The binder covers a patch on the DUF4911 domain-containing protein from Planctomycetota that takes in one face of a helix, the loop after it, and the end of a nearby strand with its adjoining loop. The surface mixes charged and polar side chains with exposed nonpolar ones.

The target sequence, which may be one domain of the protein: MEFQTVGQEKDRFYSRLSMIPGIRPMPSVGDWILLQVARPAEVARRVARKFDATIISVPRHVDGAVRVTVRDPKTNERLLRTLREAVA

The starting binder, an antibody Fv: VH: QVQLVESGGGVVQPGRSLRLSCAASGFTFSYDPMHWVRQAPGKGLEWVAIIGRADDDKYYADSVKGRFTISRDNSKNTLHLQMNSLRAEDTAIYYCARVEFFLTPSYLAYAIGVWGQGTTVTVSS VL: QSVLTQPPSVSEAPRQRVTISCSGSSSKFESMYVNWYQQFPGKAPKLLIYYNNQRPSGVSDRFSGSKSGTSASLAISGLQSEDEAYYYCAALDSNRNVWVFGGGTKLTVL

The two are predicted to dock like this:
Amino acid sequence: MEFQTVGQEKDRFYSRLSMIPGIRPMPSVGDWILLQVARPAEVARRVARKFDATIISVPRHVDGAVRVTVRDPKTNERLLRTLREAVA
Amino acid sequence: QVQLVESGGGVVQPGRSLRLSCAASGFTFSYDPMHWVRQAPGKGLEWVAIIGRADDDKYYADSVKGRFTISRDNSKNTLHLQMNSLRAEDTAIYYCARVEFFLTPSYLAYAIGVWGQGTTVTVSS
Amino acid sequence: QSVLTQPPSVSEAPRQRVTISCSGSSSKFESMYVNWYQQFPGKAPKLLIYYNNQRPSGVSDRFSGSKSGTSASLAISGLQSEDEAYYYCAALDSNRNVWVFGGGTKLTVL
């Protein structure tokens, strides 16, 4: 396993998100990524059931998007799988 | 205006190598997945490779696995295709390409929608 | 591997309607979304239809797409001589993260 910085993990997570049909990540600063998705409230609800409420939210004043928190690599892998199911 | 410009094509003998480049402008290159698609003379389109934002997030068509390497330099807005062990079957126009997204309340769709004009690779003995 | 099969050519008289089929060899095709491309000789492909039946801005409503089961179709109504081109279907095989193109169909306007 290659040693990674926080910035490297965010780039990896972003890249993997961009490969999921139904998700388009958007550039961001900080420990979160804005994801363009259809049915954002439904997606957020599906993801939140498998994580705590801080992992995903529906931002005010941004249509068609959810915000996900960037965590450790293991959690982000679980998020990738859950998000793939949630947007399907 | 979004532009993709390929370069580096040429005529080479089988077994040799070439490196293709694609210069991108008019969009935030470093965040978008990028593609190579090729078209042999008189033939259809064949997807070759994709690279995501992270350098280790790459996928290849079976016909080129182990011989071609896709890479990108986000600081220079360039995409590359290193083509090793070239074969006659690799003769084609090579296109650099980018996905477009279409969001509606019901779905987020996407398709390869932005193409360069291509660079020609000829592998001939 | 997923394979998309198209007839190699179709032809029809001007002002008529033609359809071009695209069929998938995999059961996964039913859950995939089909895009269509138009390509004139010497030019890069142009996106014509996405998400089975949606037209990008600037594409004539003479072009329409549909998908049912393991088959998709591109229809062109009111055929014009400038519609002579190659037409390709494409789909994303998300389990393998690869795009698959059909073999292409040459449209001839008689």

Every structure here is predicted, and every verdict on binding is computed from those models rather than measured. Binder residues carry H: for the heavy chain or L: for the light chain, while target residues have no prefix. Numbering runs sequentially along each chain and follows no antibody scheme. Each mutant is made from, and compared with, the best design so far, called the reference.

## Mutant 1: H:I51N, H:S106P and L:L92F

Problem: H:Ser106 in CDR-H3 makes a backbone hydrogen bond with Arg39. H:Ile51 in CDR-H2 grazes Met19, and L:Leu92 in CDR-L3 grazes Pro21. What happens when all three change?

Solution: The modelled interface deteriorates sharply, and the binder can no longer be placed reliably. Proline may distort CDR-H3, or asparagine may unsettle the packing beneath CDR-H2, but the effects cannot be separated.

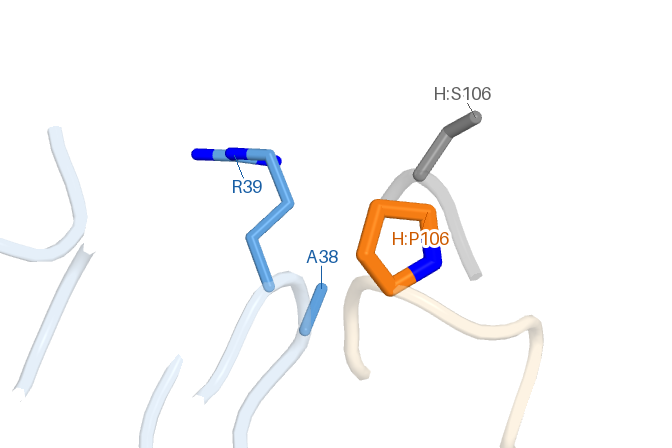
H:S106P is laid onto the reference pose near Ala38 and Arg39, with the old side chain gray, the new one orange and target residues blue. Each close-up shows one of several predicted models, with close polar atoms joined by dashes; the text follows the consensus of the predictions, so the two can differ.

## Mutant 2: H:R53G, H:S106I and H:L108Y

Problem: H:Arg53 in CDR-H2 lies against Asp11, Tyr14 and Ser15, forming a salt bridge with Asp11. In CDR-H3, H:Ser106 bonds to Arg39 and H:Leu108 rests on Gly22, Ile23, Arg24 and Gln36. How does less bulk in one loop and more in the other fare?

Solution: This mutant is predicted to bind far worse. No dependable complex emerges. Glycine cannot make the salt bridge, which is one plausible cause, though either larger side chain could contribute.

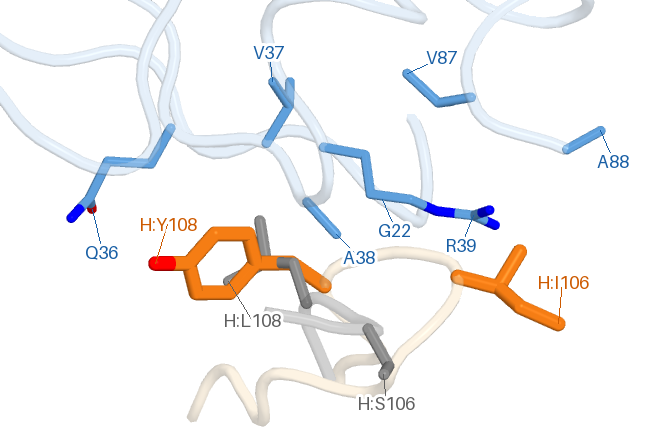
H:L108Y and H:S106I are shown with target residues including Gly22, Gln36, Val37, Ala38 and Arg39.

## Mutant 3: H:Y31R

Problem: H:Tyr31 in CDR-H1 nestles against Tyr14 and Pro27. What does arginine do here?

Solution: Predicted binding is much worse, and the binder's position becomes uncertain. The two target rings probably favor a flat aromatic partner over a flexible, charged one.

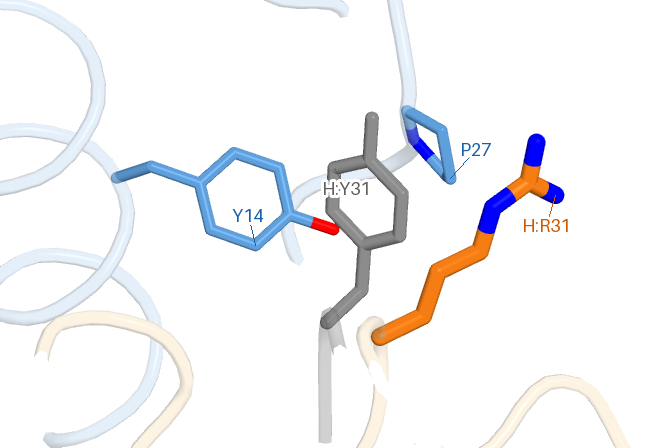
H:Y31R is overlaid on the reference pose beside Tyr14 and Pro27.

## Mutant 4: H:R53Q

Problem: Besides lying along the helix and pairing with Asp11, H:Arg53 makes a backbone hydrogen bond with Ser15. How does glutamine compare?

Solution: The modelled interface deteriorates greatly, leaving no trustworthy arrangement. Glutamine is polar but shorter and neutral, so the likely costs are reach and attraction to Asp11.

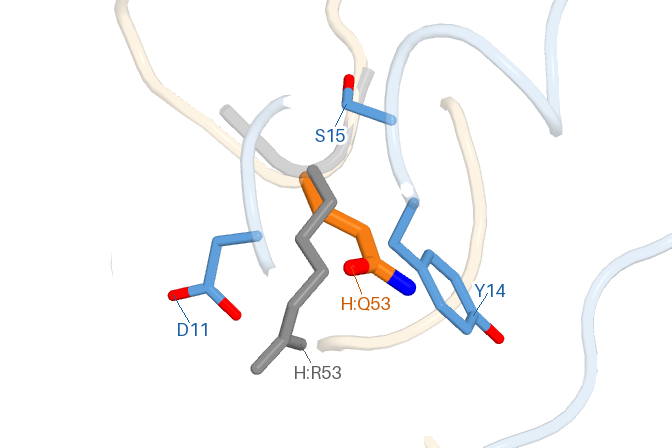
H:R53Q is placed on the reference pose with Asp11, Tyr14 and Ser15.

## Mutant 5: H:I50W, H:G52L and H:A54L

Problem: In CDR-H2, H:Ile50 presses on Met19, H:Gly52 skims Ser15 and Met19, and H:Ala54 has a backbone hydrogen bond with Ser15. What follows from enlarging all three?

Solution: The result is predicted to bind far worse, with no clear docking geometry. This loop already runs close to the helix, so one or more of the additions may not fit.

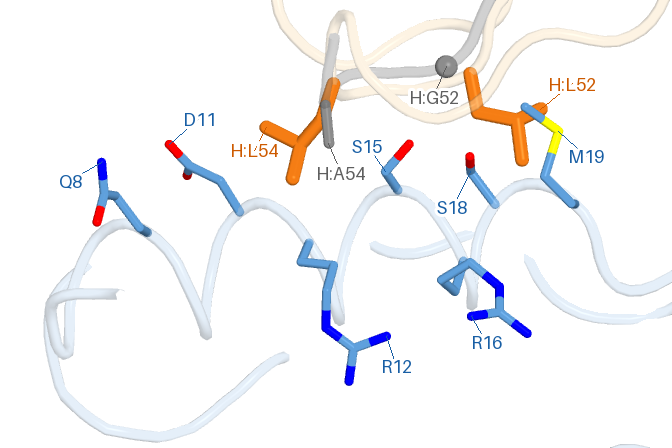
H:A54L and H:G52L are laid onto the reference pose near Asp11, Arg12, Ser15, Arg16 and Met19.

## Mutant 6: H:A54G

Problem: H:Ala54 meets Ser15 through a backbone hydrogen bond. What is the effect of removing its methyl group?

Solution: The modelled interface deteriorates severely, and the binder's placement is in doubt. The contact alone does not explain this, since glycine can make backbone bonds too. Added flexibility may loosen the shape of the loop.

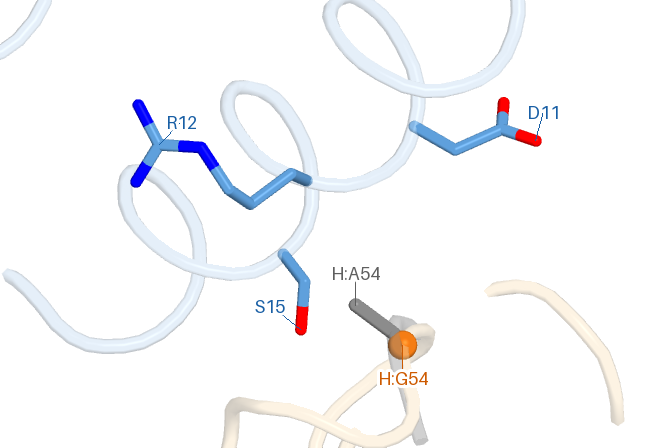
H:A54G appears with Asp11, Arg12 and Ser15.

## Mutant 7: H:F101E

Problem: H:Phe101 in CDR-H3 leans on Arg24. How does a negative charge compare with a ring as that arginine's partner?

Solution: Glutamate is predicted to bind much worse, and no reliable complex is found. Opposite charge does not guarantee a useful salt bridge. Arg24 may prefer an aromatic face, which offers both packing and cation–π attraction.

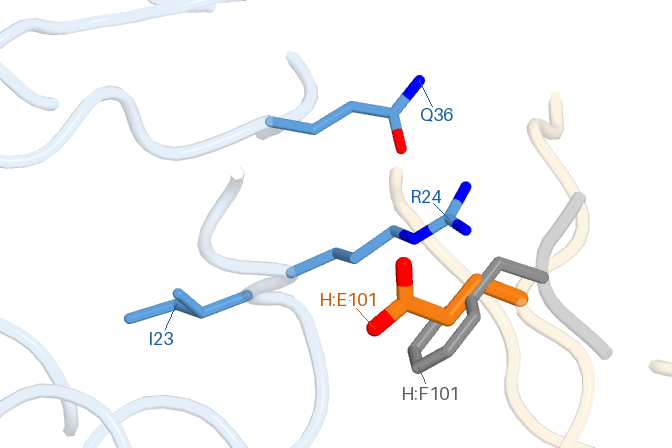
H:F101E is set on the reference pose beside Ile23, Arg24 and Gln36.

## Mutant 8: H:G52V, H:F101S and L:N97V

Problem: H:Phe101 lies against Arg24, H:Gly52 lightly contacts Ser15 and Met19, and L:Asn97 in CDR-L3 just reaches Met19. What do a serine and two valines bring?

Solution: They bring a large deterioration in the modelled interface, whose contacts become too uncertain to read. Loss of the ring and crowding at H:52 are both reasonable suspects.

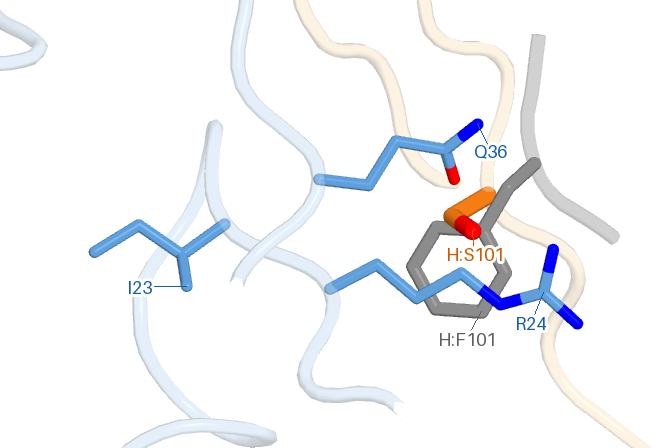
H:F101S is overlaid on the reference pose with Ile23, Arg24 and Gln36.

## Mutant 9: H:Y31R, H:P105S and L:R96L

Problem: H:Tyr31 sits on Tyr14 and Pro27, H:Pro105 in CDR-H3 brushes Ala38 and Arg39, and L:Arg96 in CDR-L3 has no consistent target partner. How does H:Y31R behave in this company?

Solution: Predicted binding is again far worse, without a settled orientation. H:Y31R does similar harm alone, so it could account for the result. Little can be learned about the other two swaps.

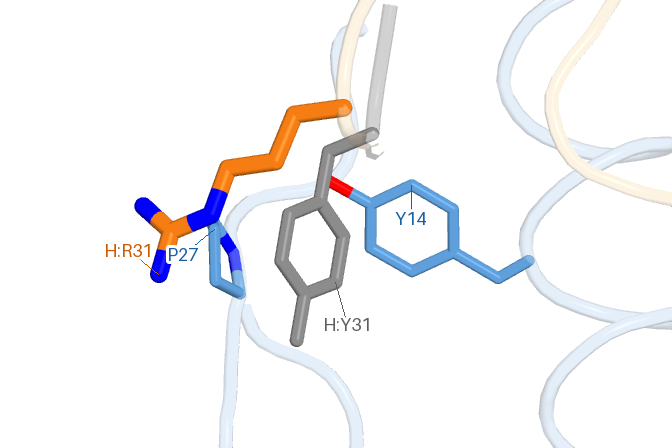
H:Y31R is drawn on the reference pose next to Tyr14 and Pro27.

## Mutant 10: H:L108Y

Problem: H:Leu108 fits among Gly22, Ile23, Arg24 and Gln36. What does tyrosine do as the only swap?

Solution: The modelled interface deteriorates steeply, and no convincing fit remains. A long, rigid ring with a polar tip is probably too much for this spot against the target loop.

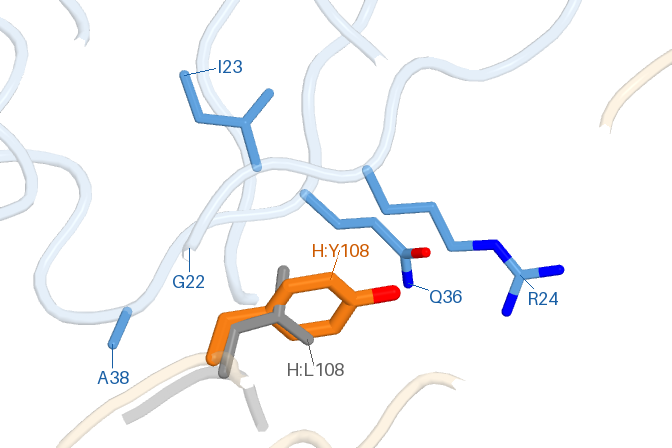
H:L108Y is shown with Gly22, Ile23, Arg24, Gln36 and Ala38.

## Mutant 11: L:S94K

Problem: L:Ser94 in CDR-L3 rests against Pro21. What changes with a long, positive side chain?

Solution: The mutant is predicted to bind worse, though the drop is smaller than the earlier ones. Its placement is unreliable. Lysine may crowd Pro21 or be repelled by nearby Arg84. The starting design remains the reference.

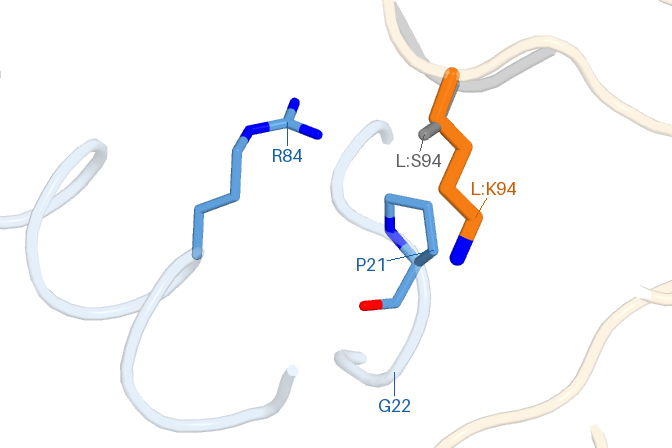
L:S94K is laid onto the reference pose near Pro21, Gly22 and Arg84.

## Mutant 12: H:F101Y

Problem: H:Phe101 presents its ring to Arg24. What does adding a hydroxyl do?

Solution: The modelled interface improves greatly, and H:F101Y is carried forward in a new reference. H:Tyr101 still lies against Arg24, while over in CDR-H2, H:Asp57 gains a salt bridge with Arg16. Tyrosine keeps the aromatic face that glutamate and serine lack, and its hydroxyl may help seat the binder on the helix. The local contact is unchanged, so it does not itself explain so large a gain.

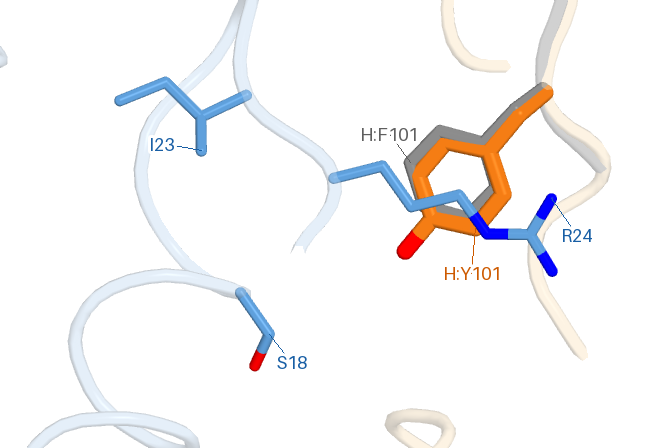
H:F101Y appears with Ser18, Ile23 and Arg24.

## Mutant 13: H:Y31S, H:R53Y and H:T104N

Problem: H:Tyr31 covers Tyr14 and Pro27, H:Arg53 engages Asp11, Tyr14 and Ser15, and H:Thr104 in CDR-H3 grazes Ala38. What happens when tyrosine leaves one position and appears at another, with asparagine at the third?

Solution: Predicted binding becomes far worse, and the complex is poorly defined. Removing both the ring at H:31 and the charge at H:53 probably undermines the hold on the helix, although no swap is isolated here.

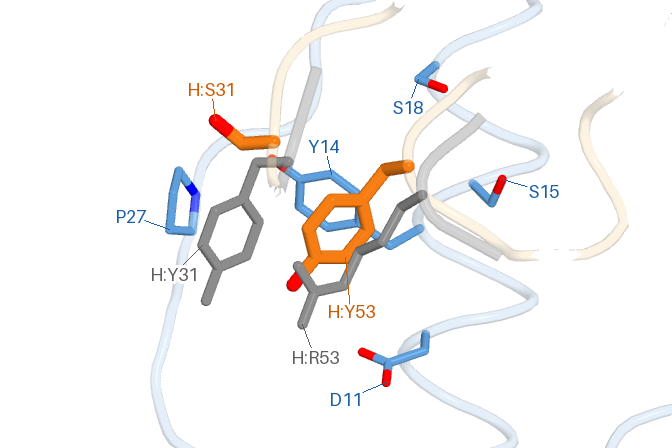
H:R53Y and H:Y31S are overlaid on the reference pose with Asp11, Tyr14, Ser15, Ser18 and Pro27.

## Mutant 14: H:V99Q, H:S106D and H:L108V

Problem: In CDR-H3, H:Val99 has no regular target contact, H:Ser106 makes its backbone bond with Arg39, and H:Leu108 now rests on Gly22, Ile23 and Arg24. How does the loop fare with all three replaced?

Solution: This mutant is predicted to bind better and becomes the reference, its three swaps joining H:F101Y. H:Gln99 forms a hydrogen bond to the backbone of Ser18. H:Val108 keeps Gly22 and Ile23 and trades Arg24 for Val37. H:Asp106 gives up the backbone bond and only brushes Ala38 and Arg39, with no salt bridge.

Elsewhere, H:Asp57 now packs against Arg16, and the positive H:Arg98 is no longer close to Arg24. The new bond, a compact nonpolar fit and reduced repulsion may all help, but no single swap can take the credit.

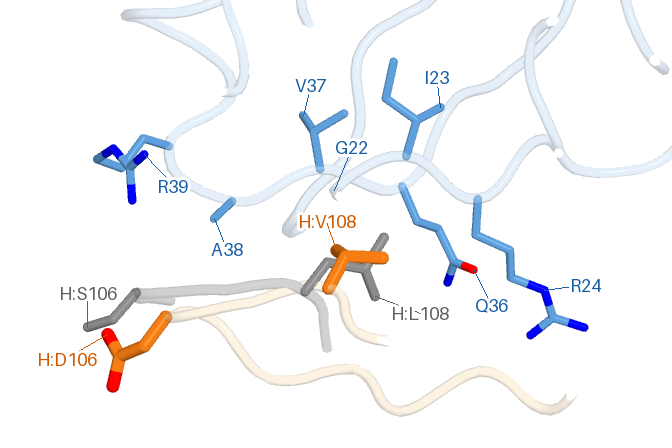
H:L108V and H:S106D are shown with Gly22, Ile23, Arg24, Gln36, Val37, Ala38 and Arg39.

## Mutant 15: H:R53K

Problem: H:Arg53 lies along Asp11, Tyr14 and Ser15, with its salt bridge and backbone bond. How does lysine, also positive, compare?

Solution: The modelled interface deteriorates. Lysine keeps all those contacts, but H:Asp57 loses its packing against Arg16. Arginine's broad, flat tip may hold the loop on the helix more precisely than lysine's compact amine does.

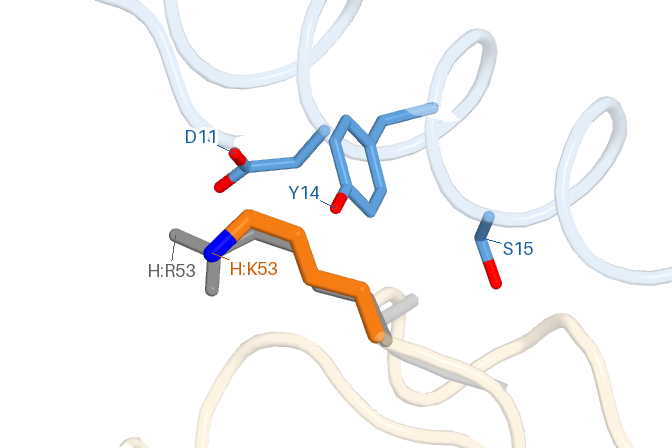
H:R53K appears beside Asp11, Tyr14 and Ser15.

## Mutant 16: H:R53H

Problem: The reference retains H:Arg53, paired with Asp11 and touching Tyr14 and Ser15. What does histidine make of these neighbors?

Solution: It is predicted to bind far worse. Histidine touches the same residues and keeps the backbone bond with Ser15, but an ordinary hydrogen bond to Asp11 replaces the salt bridge. Taken with glutamine and lysine, this suggests that a long, positive side chain matters, with arginine's shape adding a further benefit.

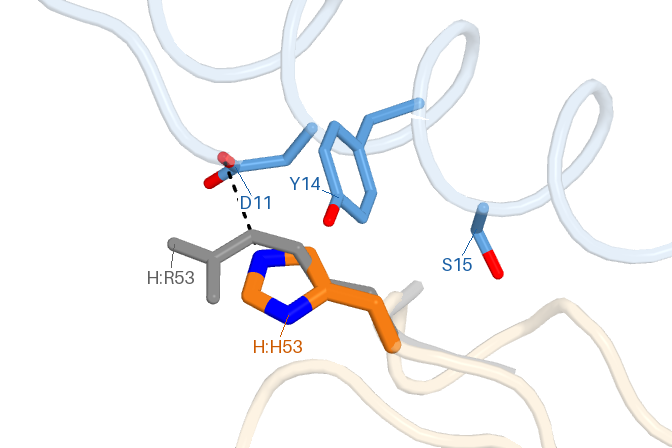
H:R53H is shown with Asp11, Tyr14 and Ser15.

## Mutant 17: H:A54Y

Problem: H:Ala54 still makes its backbone bond with Ser15. What does an aromatic side chain do here?

Solution: The modelled interface deteriorates sharply, with no credible placement, so the reference stands. Tyrosine may crowd the helix. Since glycine also fares badly, alanine seems to balance small size with backbone restraint.

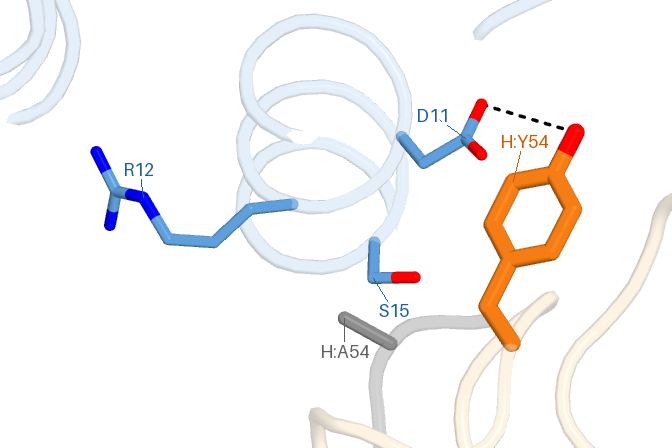
H:A54Y appears with Asp11, Arg12 and Ser15.

## What this target wants

The best design is mutant 14, which carries H:V99Q, H:F101Y, H:S106D and H:L108V. It is predicted to bind far better than the start, and its interface is modelled with confidence.

Its sequence: VH: QVQLVESGGGVVQPGRSLRLSCAASGFTFSYDPMHWVRQAPGKGLEWVAIIGRADDDKYYADSVKGRFTISRDNSKNTLHLQMNSLRAEDTAIYYCARQEYFLTPDYVAYAIGVWGQGTTVTVSS VL: QSVLTQPPSVSEAPRQRVTISCSGSSSKFESMYVNWYQQFPGKAPKLLIYYNNQRPSGVSDRFSGSKSGTSASLAISGLQSEDEAYYYCAALDSNRNVWVFGGGTKLTVL

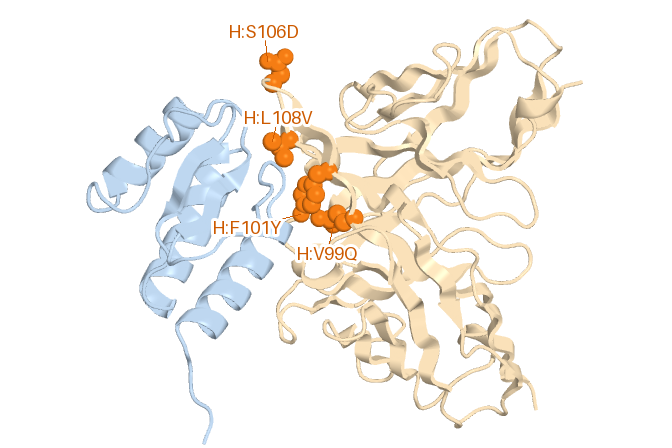
The whole final complex shows the target in pale blue and the binder in pale orange, with side chains that differ from the start as orange spheres.

Along the helix, the predictions favor arginine at H:53 for Asp11, alanine at H:54 beside Ser15, and tyrosine at H:31 against Tyr14 and Pro27. In the final model, H:Pro33 rests on Ser18, H:Ile50 rests on Met19, and H:Asp57 engages Ser15, Arg16 and Met19, though none of these three is tested alone.

Over the loop and strand, they favor an aromatic ring at H:101 against Arg24. Tyrosine is the best tried, and in the final model it also bonds to the backbone of Ser18. Glutamine at H:99, aspartate at H:106 and valine at H:108 are favored as a set. Around them, H:Leu103 meets Arg24 and Gln36, H:Tyr110 covers Met19 through Pro21, and the small L:Ser94 touches Pro21 and makes a backbone bond with Arg84.

The predictions argue against replacing H:Arg53, even with lysine, and against glycine or bulky residues at H:54. They also disfavor trading the rings at H:31 and H:101 for the charged residues tried, or placing tyrosine at H:108 or lysine at L:94. Overall, they favor a compact CDR-H2 that delivers arginine to Asp11, aromatic faces against Tyr14 and Arg24, and a modest nonpolar side chain beside Gly22 and Ile23.